User: The target is a TIGR02301 family protein from Alphaproteobacteria.

Target sequence: MRVHTAAMAVGCLLMAAPAAHAQDAKPYDEQLMRLSEILGAVHYLRELCLANDGQRWRDHMRTLIDAETASAQRKARITRSFNQGYRSYSRTYTTCTPSAQTAIERFMIEAVELTDALVEKAP

Starting minibinder: MSISLFILQLELFEDLYEYLLKNNKNSDKYVEVIKKAVKAIRKVEKLYDLFEKQPLPKEEKEEAYKKLKKRFKKFLKEFEKEIKKK

In silico complex, binder last:
């Protein structure tokens, strides 16, 4: 009796973990994570170019998290995407070149476009 | 639509247009149009903050937010049209 109960509990636990992640998915998640990544990239590039923005781009990420009514998992995913964007561009750009300035502009435009799509799709 | 998503959209739009104003060597006409856009965005943010803090019925707040959102979308459309005239 105890062996059968323990086996059922383990099996249910393993299957439940993937289902819990899937139930948290939204149809706009790709756009959401891309926006989060862009906020991180811009945060780095603006620091690199001495923009003196302080915590502005992290504050934008916090607003995005609050807008999602995010579960702990979605909050962590947004934060990871932000950090990935920051890290990816810190490895690519080490000085504020004209191409870094061009990237900032292109990312800011894409960010606005992504928010327009997200605002349109939010209930 | 989340109100926080709308606020984020306003903030990112302001960030973009302040960046363009500072780093863009467009004609005086484009600079003036961009300056008006930044002022309009800040007015919308101020109105949102005002409505949020008022002890209004929930229905009136929702109606006010709908009007504010609609005005902002109309403004974006008109502004993009002005920028693309060149």
């Amino acid at each position: 009796m105890r062996v059968h109960t323990a086996a059922m509990a383990v099996g249910c636990l393993l299957m439940a973990a993937p289902a819990a992640h899937a139930q948290d998915a939204k149809p706009y998640d790709e756009q959401l994570m891309r926006l989060s990544e862009i906020l991180g990239a811009v945060h780095y590039l603006r620091e690199l170019c001495l923009a003196n923005d302080g915590q502005r781009w992290r504050d934008h990420m916090r607003t995005l998290i609050d807008a999602e009514t995010a579960s702990a998992q979605r909050k962590a995913r947004i934060t990871r995407s932000f950090n990935q964007g920051y890290r990816s561009y810190s490895r690519t750009y080490t000085t504020c070149t004209p191409s870094a300035q061009t990237a900032i502009e292109r990312f800011m435009i894409e960010a606005v476009e992504l928010t327009d799509a997200l605002v349109e799709k939010a209930p | 639509m989340s109100i926080s998503l709308f606020i984020l959209q306003l903030e990112l739009f302001e960030d973009l247009y302040e960046y363009l104003l500072k780093n863009n060597k467009n004609s005086d006409k484009y600079v003036e149009v961009i300056k008006k856009a930044v002022k309009a965005i800040r007015k919308v943010e101020k109105l949102y903050d005002l409505f949020e803090k008022q002890p209004l019925p929930k229905e009136e707040k929702e109606e006010a937010y709908k009007k504010l959102k609609k005005r902002f979308k109309k403004f974006l459309k008109e502004f993009e049209k002005e920028i693309k005239k060149k």

Expert: All structures and outcomes here come from predictions of the interface, not from measurements of binding.

User: What does editing the binder's lysine 69 to isoleucine do in the first round?

Expert: It is predicted to be harmless, with no clear benefit, so the starting design remains the incumbent. Lys69, in the third helix, only grazes target Val119, and isoleucine makes no lasting contact, so little seems to be at stake.

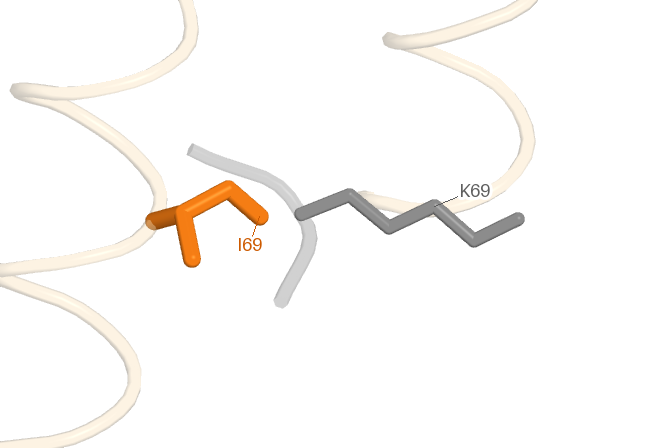
Lysine 69 to isoleucine, with the old binder overlaid on the new pose, the old side chain gray and the new orange; target residues, blue in close-ups, are too distant to appear. The close-ups each come from a single predicted structure, whose polar contacts are dashed; the text counts only contacts that most of the models share.

User: What about leucine 8 to tyrosine, in the first helix?

Expert: Predicted affinity decreases. Tyrosine keeps leucine's contacts with target His60, Leu64 and Thr115 and adds Thr63, but binder Glu11 loses its hydrogen bond to His60, and binder Leu5 leaves target Leu118. The larger ring may disturb its neighbors.

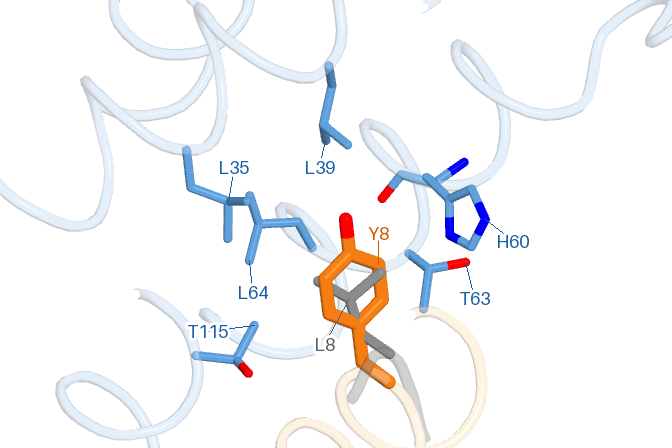
Leucine 8 to tyrosine, with target His60, Thr63, Leu64 and Thr115.

User: And serine 2 to asparagine?

Expert: This edit is predicted to be helpful and joins the incumbent. In the binder's opening loop, serine simply rests against target Ala67, whereas asparagine hydrogen-bonds to that residue's backbone. The longer polar side chain may help secure this end, although binder Met1 loses contact with target Ala122.

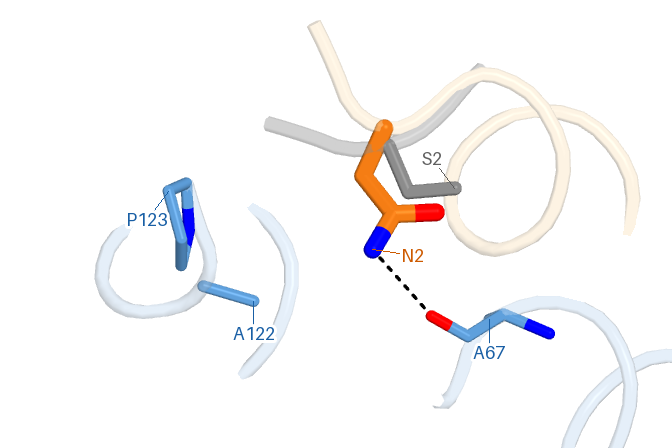
Serine 2 to asparagine, with target Ala67, Ala122 and Pro123.

User: How does leucine 5 to methionine fare?

Expert: It underperforms in silico. Near the start of the first helix, leucine lies against target Ala67 and Leu118; methionine keeps Leu118 and trades Ala67 for Leu64 and Val119. Leucine's compact shape may fit better. Binder Glu80 also ends up near target Glu113, a potentially repulsive pairing.

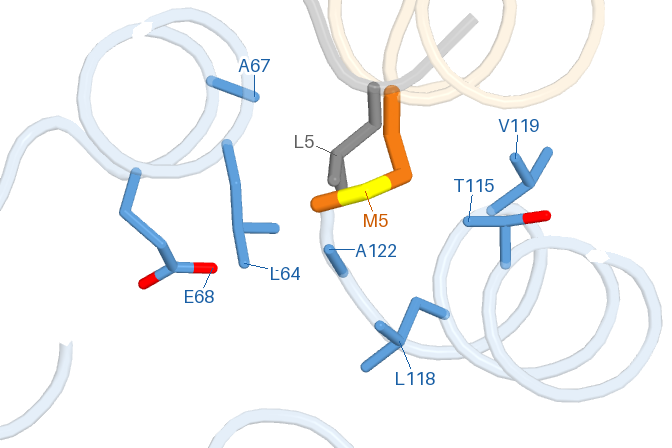
Leucine 5 to methionine, with target Leu64, Ala67, Leu118 and Val119.

User: What happens with lysine 69 to histidine?

Expert: Predicted affinity increases, and the incumbent now carries both Asn2 and His69. In the incumbent's model, lysine touches target Val119, while histidine meets both Val119 and Glu120. Binder Asn2 also gains a backbone-to-backbone hydrogen bond with Val119. A polar ring may suit this partly nonpolar, partly acidic spot in a way isoleucine does not.

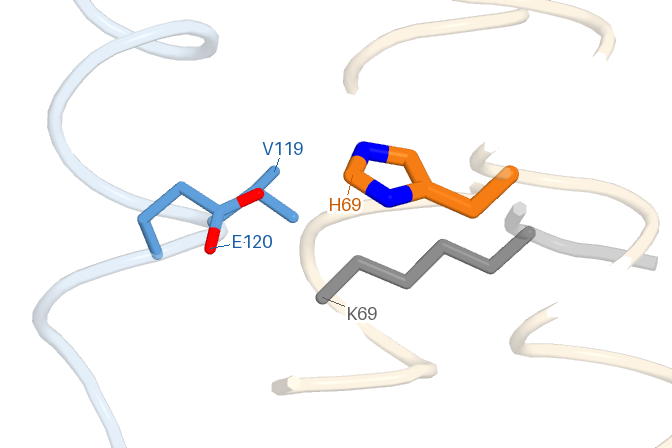
Lysine 69 to histidine, with target Val119 and Glu120.

User: What about leucine 16 to valine?

Expert: The variant is expected to be a weaker binder. From the first helix, leucine reaches target Met108 and Ile109; the shorter valine keeps Met108 but swaps Ile109 for Val112. Binder Met1 and Asn2 also lose their hold on target Val119. Valine branches next to the backbone, which may suit this helical position less well.

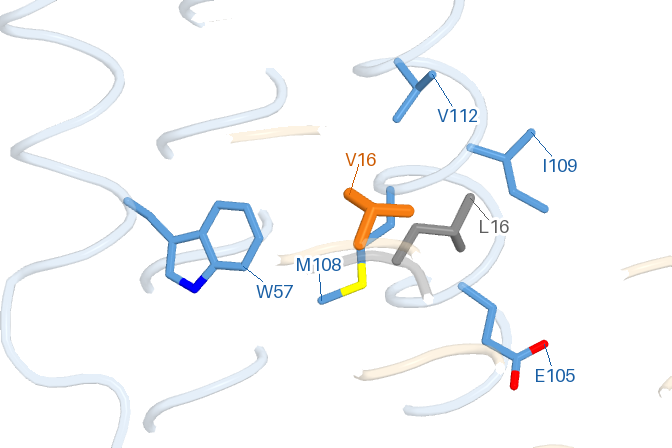
Leucine 16 to valine, with target Met108, Ile109 and Val112.

User: And leucine 16 to isoleucine?

Expert: Predicted affinity is lower than the incumbent's. Isoleucine touches target Met108 and Ile109 just as leucine does, so the contacts offer no explanation. It shares valine's early branching, suggesting that shape or helix preference matters here.

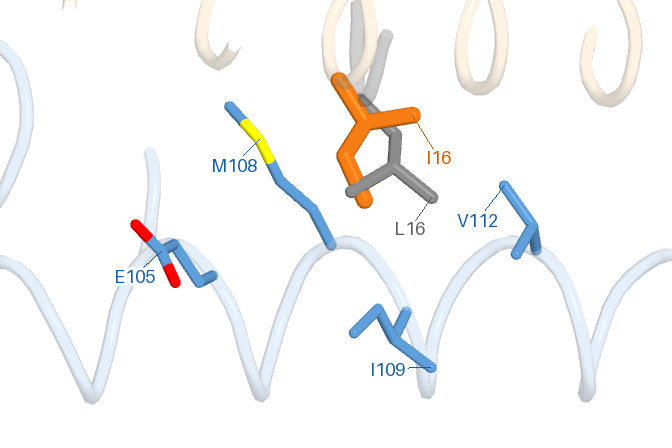
Leucine 16 to isoleucine, with target Met108 and Ile109.

User: What does serine 4 to methionine do?

Expert: It is predicted to be harmful. Serine, early in the first helix, touches target Ala67, and methionine extends to Asp66 as well. A greasy side chain probably gains little beside a charged carboxylate, though the contacts don't settle the cause.

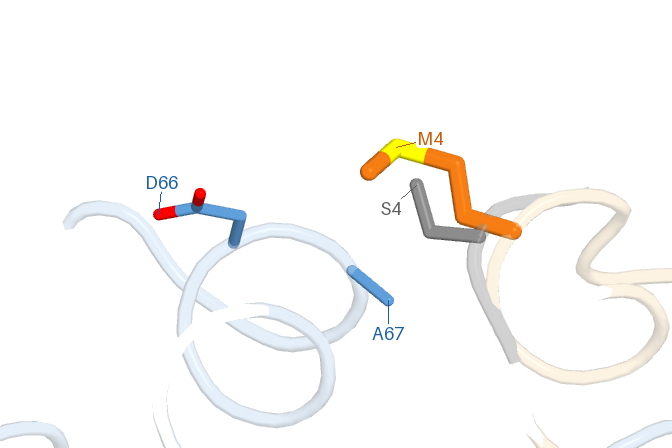
Serine 4 to methionine, with target Asp66 and Ala67.

User: How about tyrosine 19 to asparagine?

Expert: Predicted affinity decreases sharply. Late in the first helix, tyrosine hydrogen-bonds to the backbone of target Gln101 and lies against Ile104, Glu105 and Met108. Asparagine keeps only Met108 and finds a hydrogen bond to Arg46, which apparently cannot replace the ring's broad surface and the hydroxyl's reach.

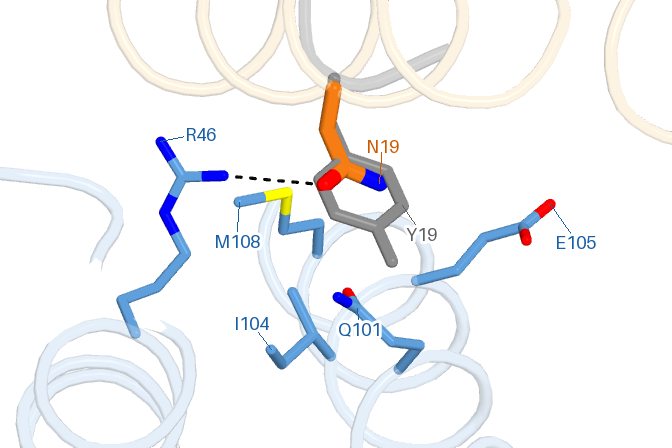
Tyrosine 19 to asparagine, with target Arg46, Gln101, Ile104, Glu105 and Met108.

User: And asparagine 23 to arginine?

Expert: The edit underperforms in silico. Asparagine, in the loop after the first helix, just brushes target Gln101. Arginine settles against Gln101, hydrogen-bonds to its backbone and forms a salt bridge with Glu105. These attractive-looking contacts don't explain the outcome; immobilizing a long, flexible side chain may cost more than they return.

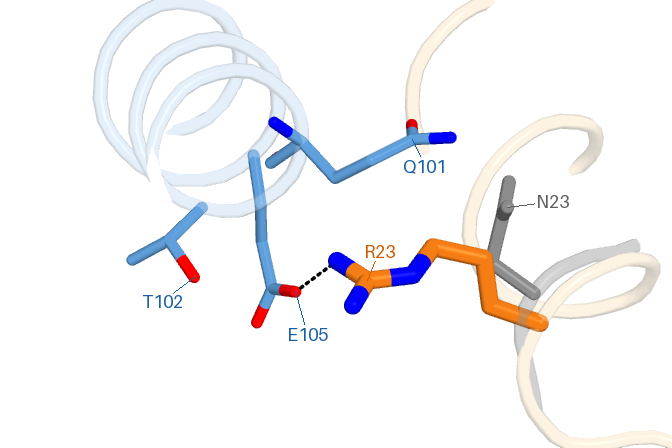
Asparagine 23 to arginine, with target Gln101 and Glu105.

User: What comes of leucine 12 to valine?

Expert: A weaker binder is expected. Leucine, midway along the first helix, spans target His60 and Ala111. Valine touches Ala111 and Val112 but loses His60, so it seems too short to bridge these two helical stretches of the target.

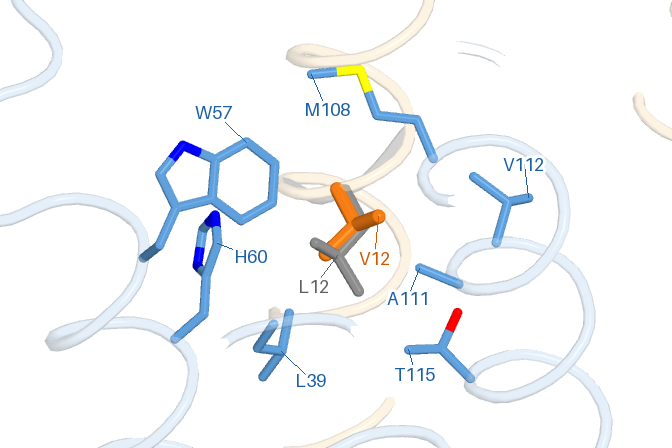
Leucine 12 to valine, with target His60, Ala111 and Val112.

User: What about leucine 12 to tryptophan?

Expert: Predicted affinity is far lower. Tryptophan keeps target His60 and Ala111 and adds Leu35, Leu39, Trp57 and Met108, yet binder Met1 and Asn2 lose contacts at target Val119 and Ala122. The bulky ring may change how the helix sits. Together with valine, this suggests a site sized for leucine.

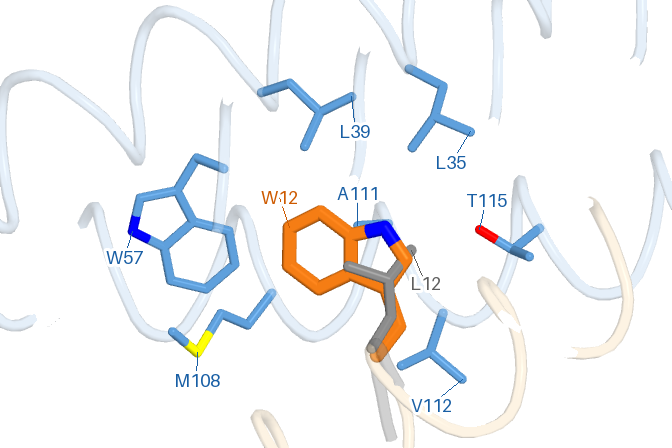
Leucine 12 to tryptophan, with target Leu35, Leu39, Trp57, Met108 and Ala111.

User: How does glutamine 9 to asparagine fare?

Expert: This edit is predicted to be harmful. Glutamine, on the first helix, rests against target Thr115; asparagine touches Thr115 and Asp116, while binder Lys73 loses its salt bridge with target Glu120. The shorter amide may fit less well, and asparagine is generally less comfortable in helices.

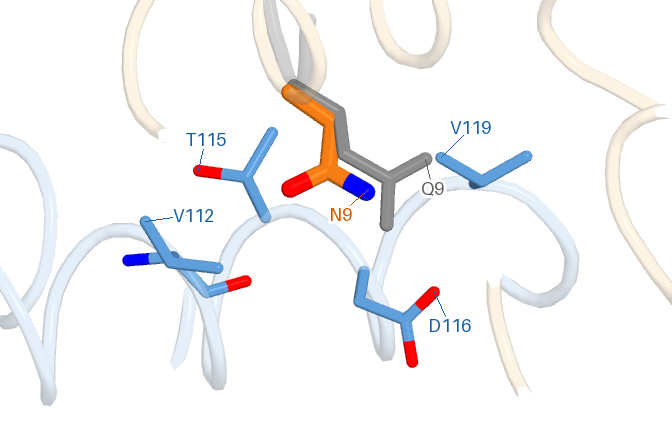
Glutamine 9 to asparagine, with target Thr115 and Asp116.

User: And glutamine 9 to isoleucine?

Expert: It underperforms badly in silico. Isoleucine still touches target Thr115, but the binder shifts, and its Asn2 loses contact with target Val119, Ala122 and Pro123. Both replacements suggest that this position needs glutamine's length as well as its polarity.

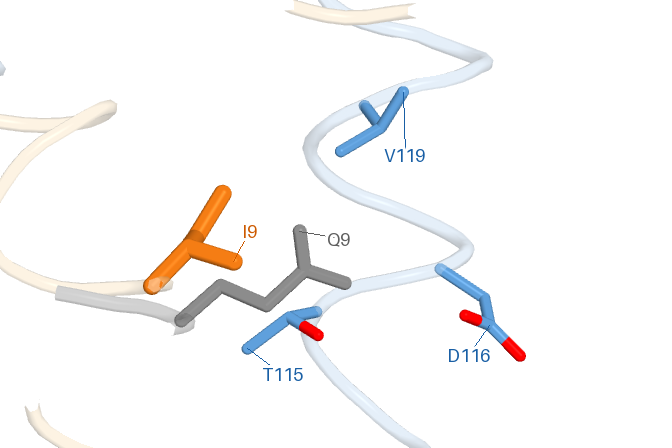
Glutamine 9 to isoleucine, with target Thr115, Asp116 and Val119.

User: What does phenylalanine 13 to valine do?

Expert: Predicted affinity decreases. Either side chain touches target Val112 from the first helix, so the contacts don't reveal why. The aromatic ring may cover Val112 more fully or better support the binder's own fold.

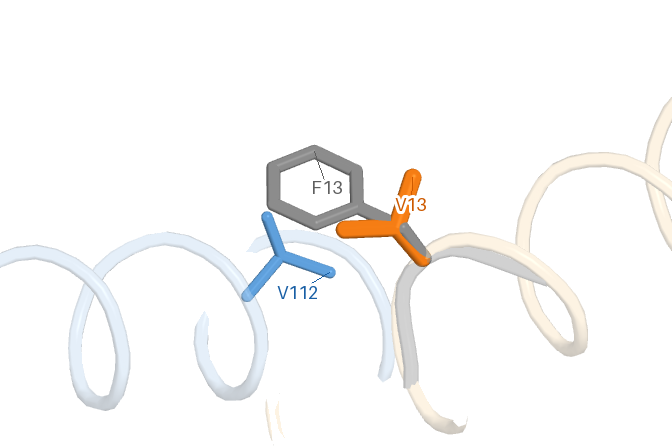
Phenylalanine 13 to valine, with target Val112.

User: How about leucine 8 to serine?

Expert: The result is expected to be a much weaker binder. Leucine nestles against target His60, Thr63 and Leu64, whereas serine retains only Thr63. The binder moves, and its Met1 and Asn2 come away from target Val119. Given the tyrosine result, a medium-sized nonpolar side chain seems to fit best.

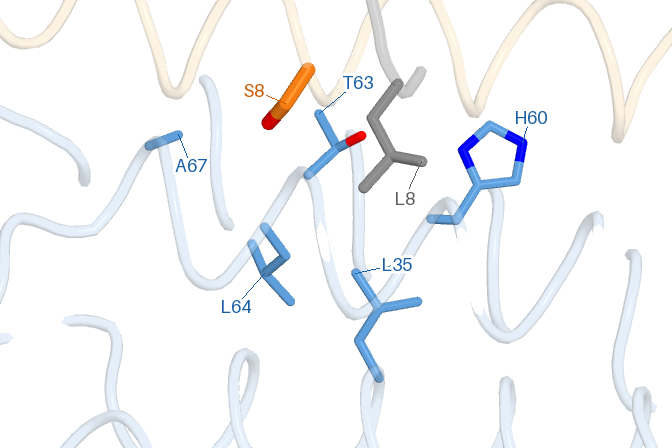
Leucine 8 to serine, with target His60, Thr63 and Leu64.

User: What happens with aspartate 15 to serine?

Expert: It is predicted to be very harmful. This first-helix aspartate forms a salt bridge with target Arg56, hydrogen-bonds to His60 and touches Trp57. Serine touches Trp57 and Met108 but loses both polar links, and binder Asn2 loses its hydrogen bonds to target Val119 and Pro123. The carboxylate probably anchors the helix.

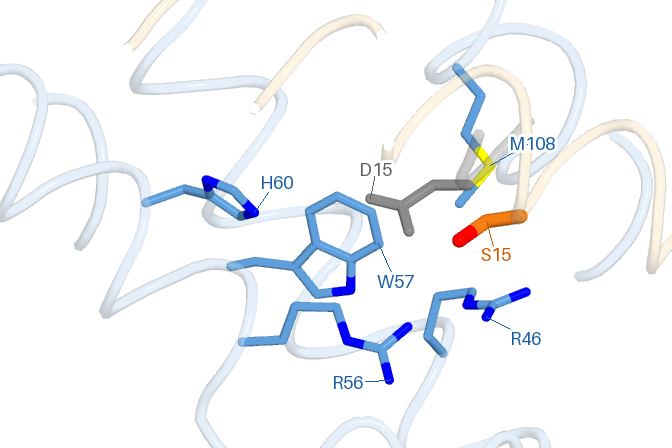
Aspartate 15 to serine, with target Arg56, Trp57, His60 and Met108.

User: And leucine 5 to tryptophan?

Expert: Predicted affinity is lower. Tryptophan keeps leucine's contacts with target Ala67, Leu118 and Val119 and adds Leu32, Leu64, Glu68 and Ala122. However, binder Asn2 loses its contacts with Val119 and Ala122, perhaps crowded out. As with methionine, reaching further seems no substitute for leucine's fit.

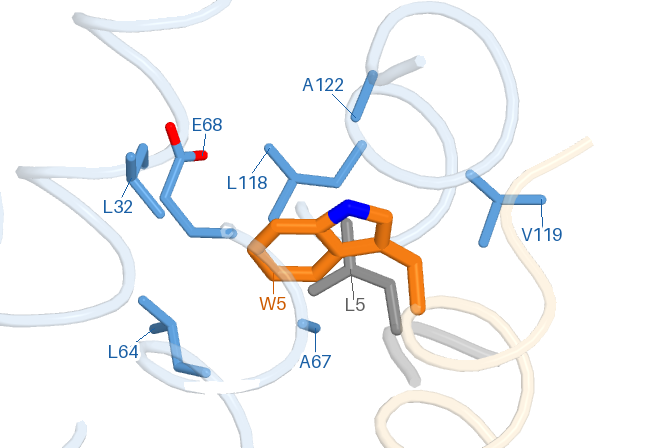
Leucine 5 to tryptophan, with target Leu32, Leu64, Ala67, Glu68, Leu118, Val119 and Ala122.

User: Which design is best overall?

Expert: The incumbent, carrying serine 2 to asparagine and lysine 69 to histidine. It far outperforms the starting design in silico, and its interface is predicted with confidence.

Final sequence: MNISLFILQLELFEDLYEYLLKNNKNSDKYVEVIKKAVKAIRKVEKLYDLFEKQPLPKEEKEEAYKKLHKRFKKFLKEFEKEIKKK

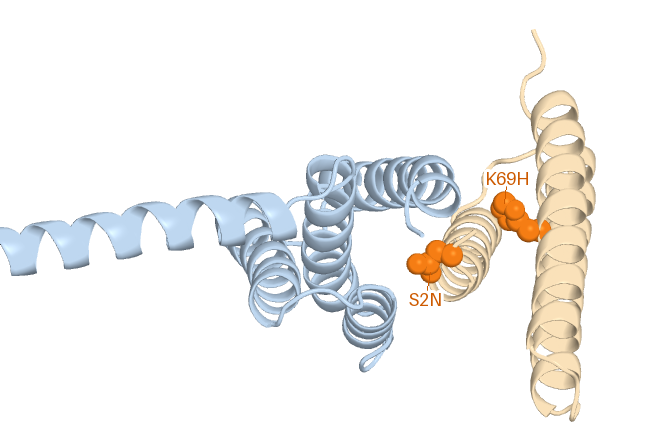
The final complex, with the target pale blue, the binder pale orange and the edited side chains Asn2 and His69 as orange spheres.

User: What does this target want from a binder?

Expert: The predictions favor a helix with leucines at binder positions 5, 8, 12 and 16, fitted against a largely nonpolar target surface that includes Leu64, Met108, Ile109, Ala111 and Leu118. They also favor a carboxylate at binder position 15 for target Arg56 and His60, and a tyrosine at 19 reaching the backbone of target Gln101. Binder Gln9 supplies a long polar side chain beside target Thr115, and binder Phe13 an aromatic ring beside target Val112.

Around the target's C-terminus, the preference is for binder Asn2, which in the final model hydrogen-bonds to the backbone of Val119 and Pro123, and for binder His69 against target Val119 and Glu120.

The predictions argue against shrinking, enlarging or rebranching the leucines, removing the anchors at binder positions 15 and 19, shortening Gln9 or making it nonpolar, and placing long side chains at 4 or 23. Here, fit appears to matter more than touching additional target residues.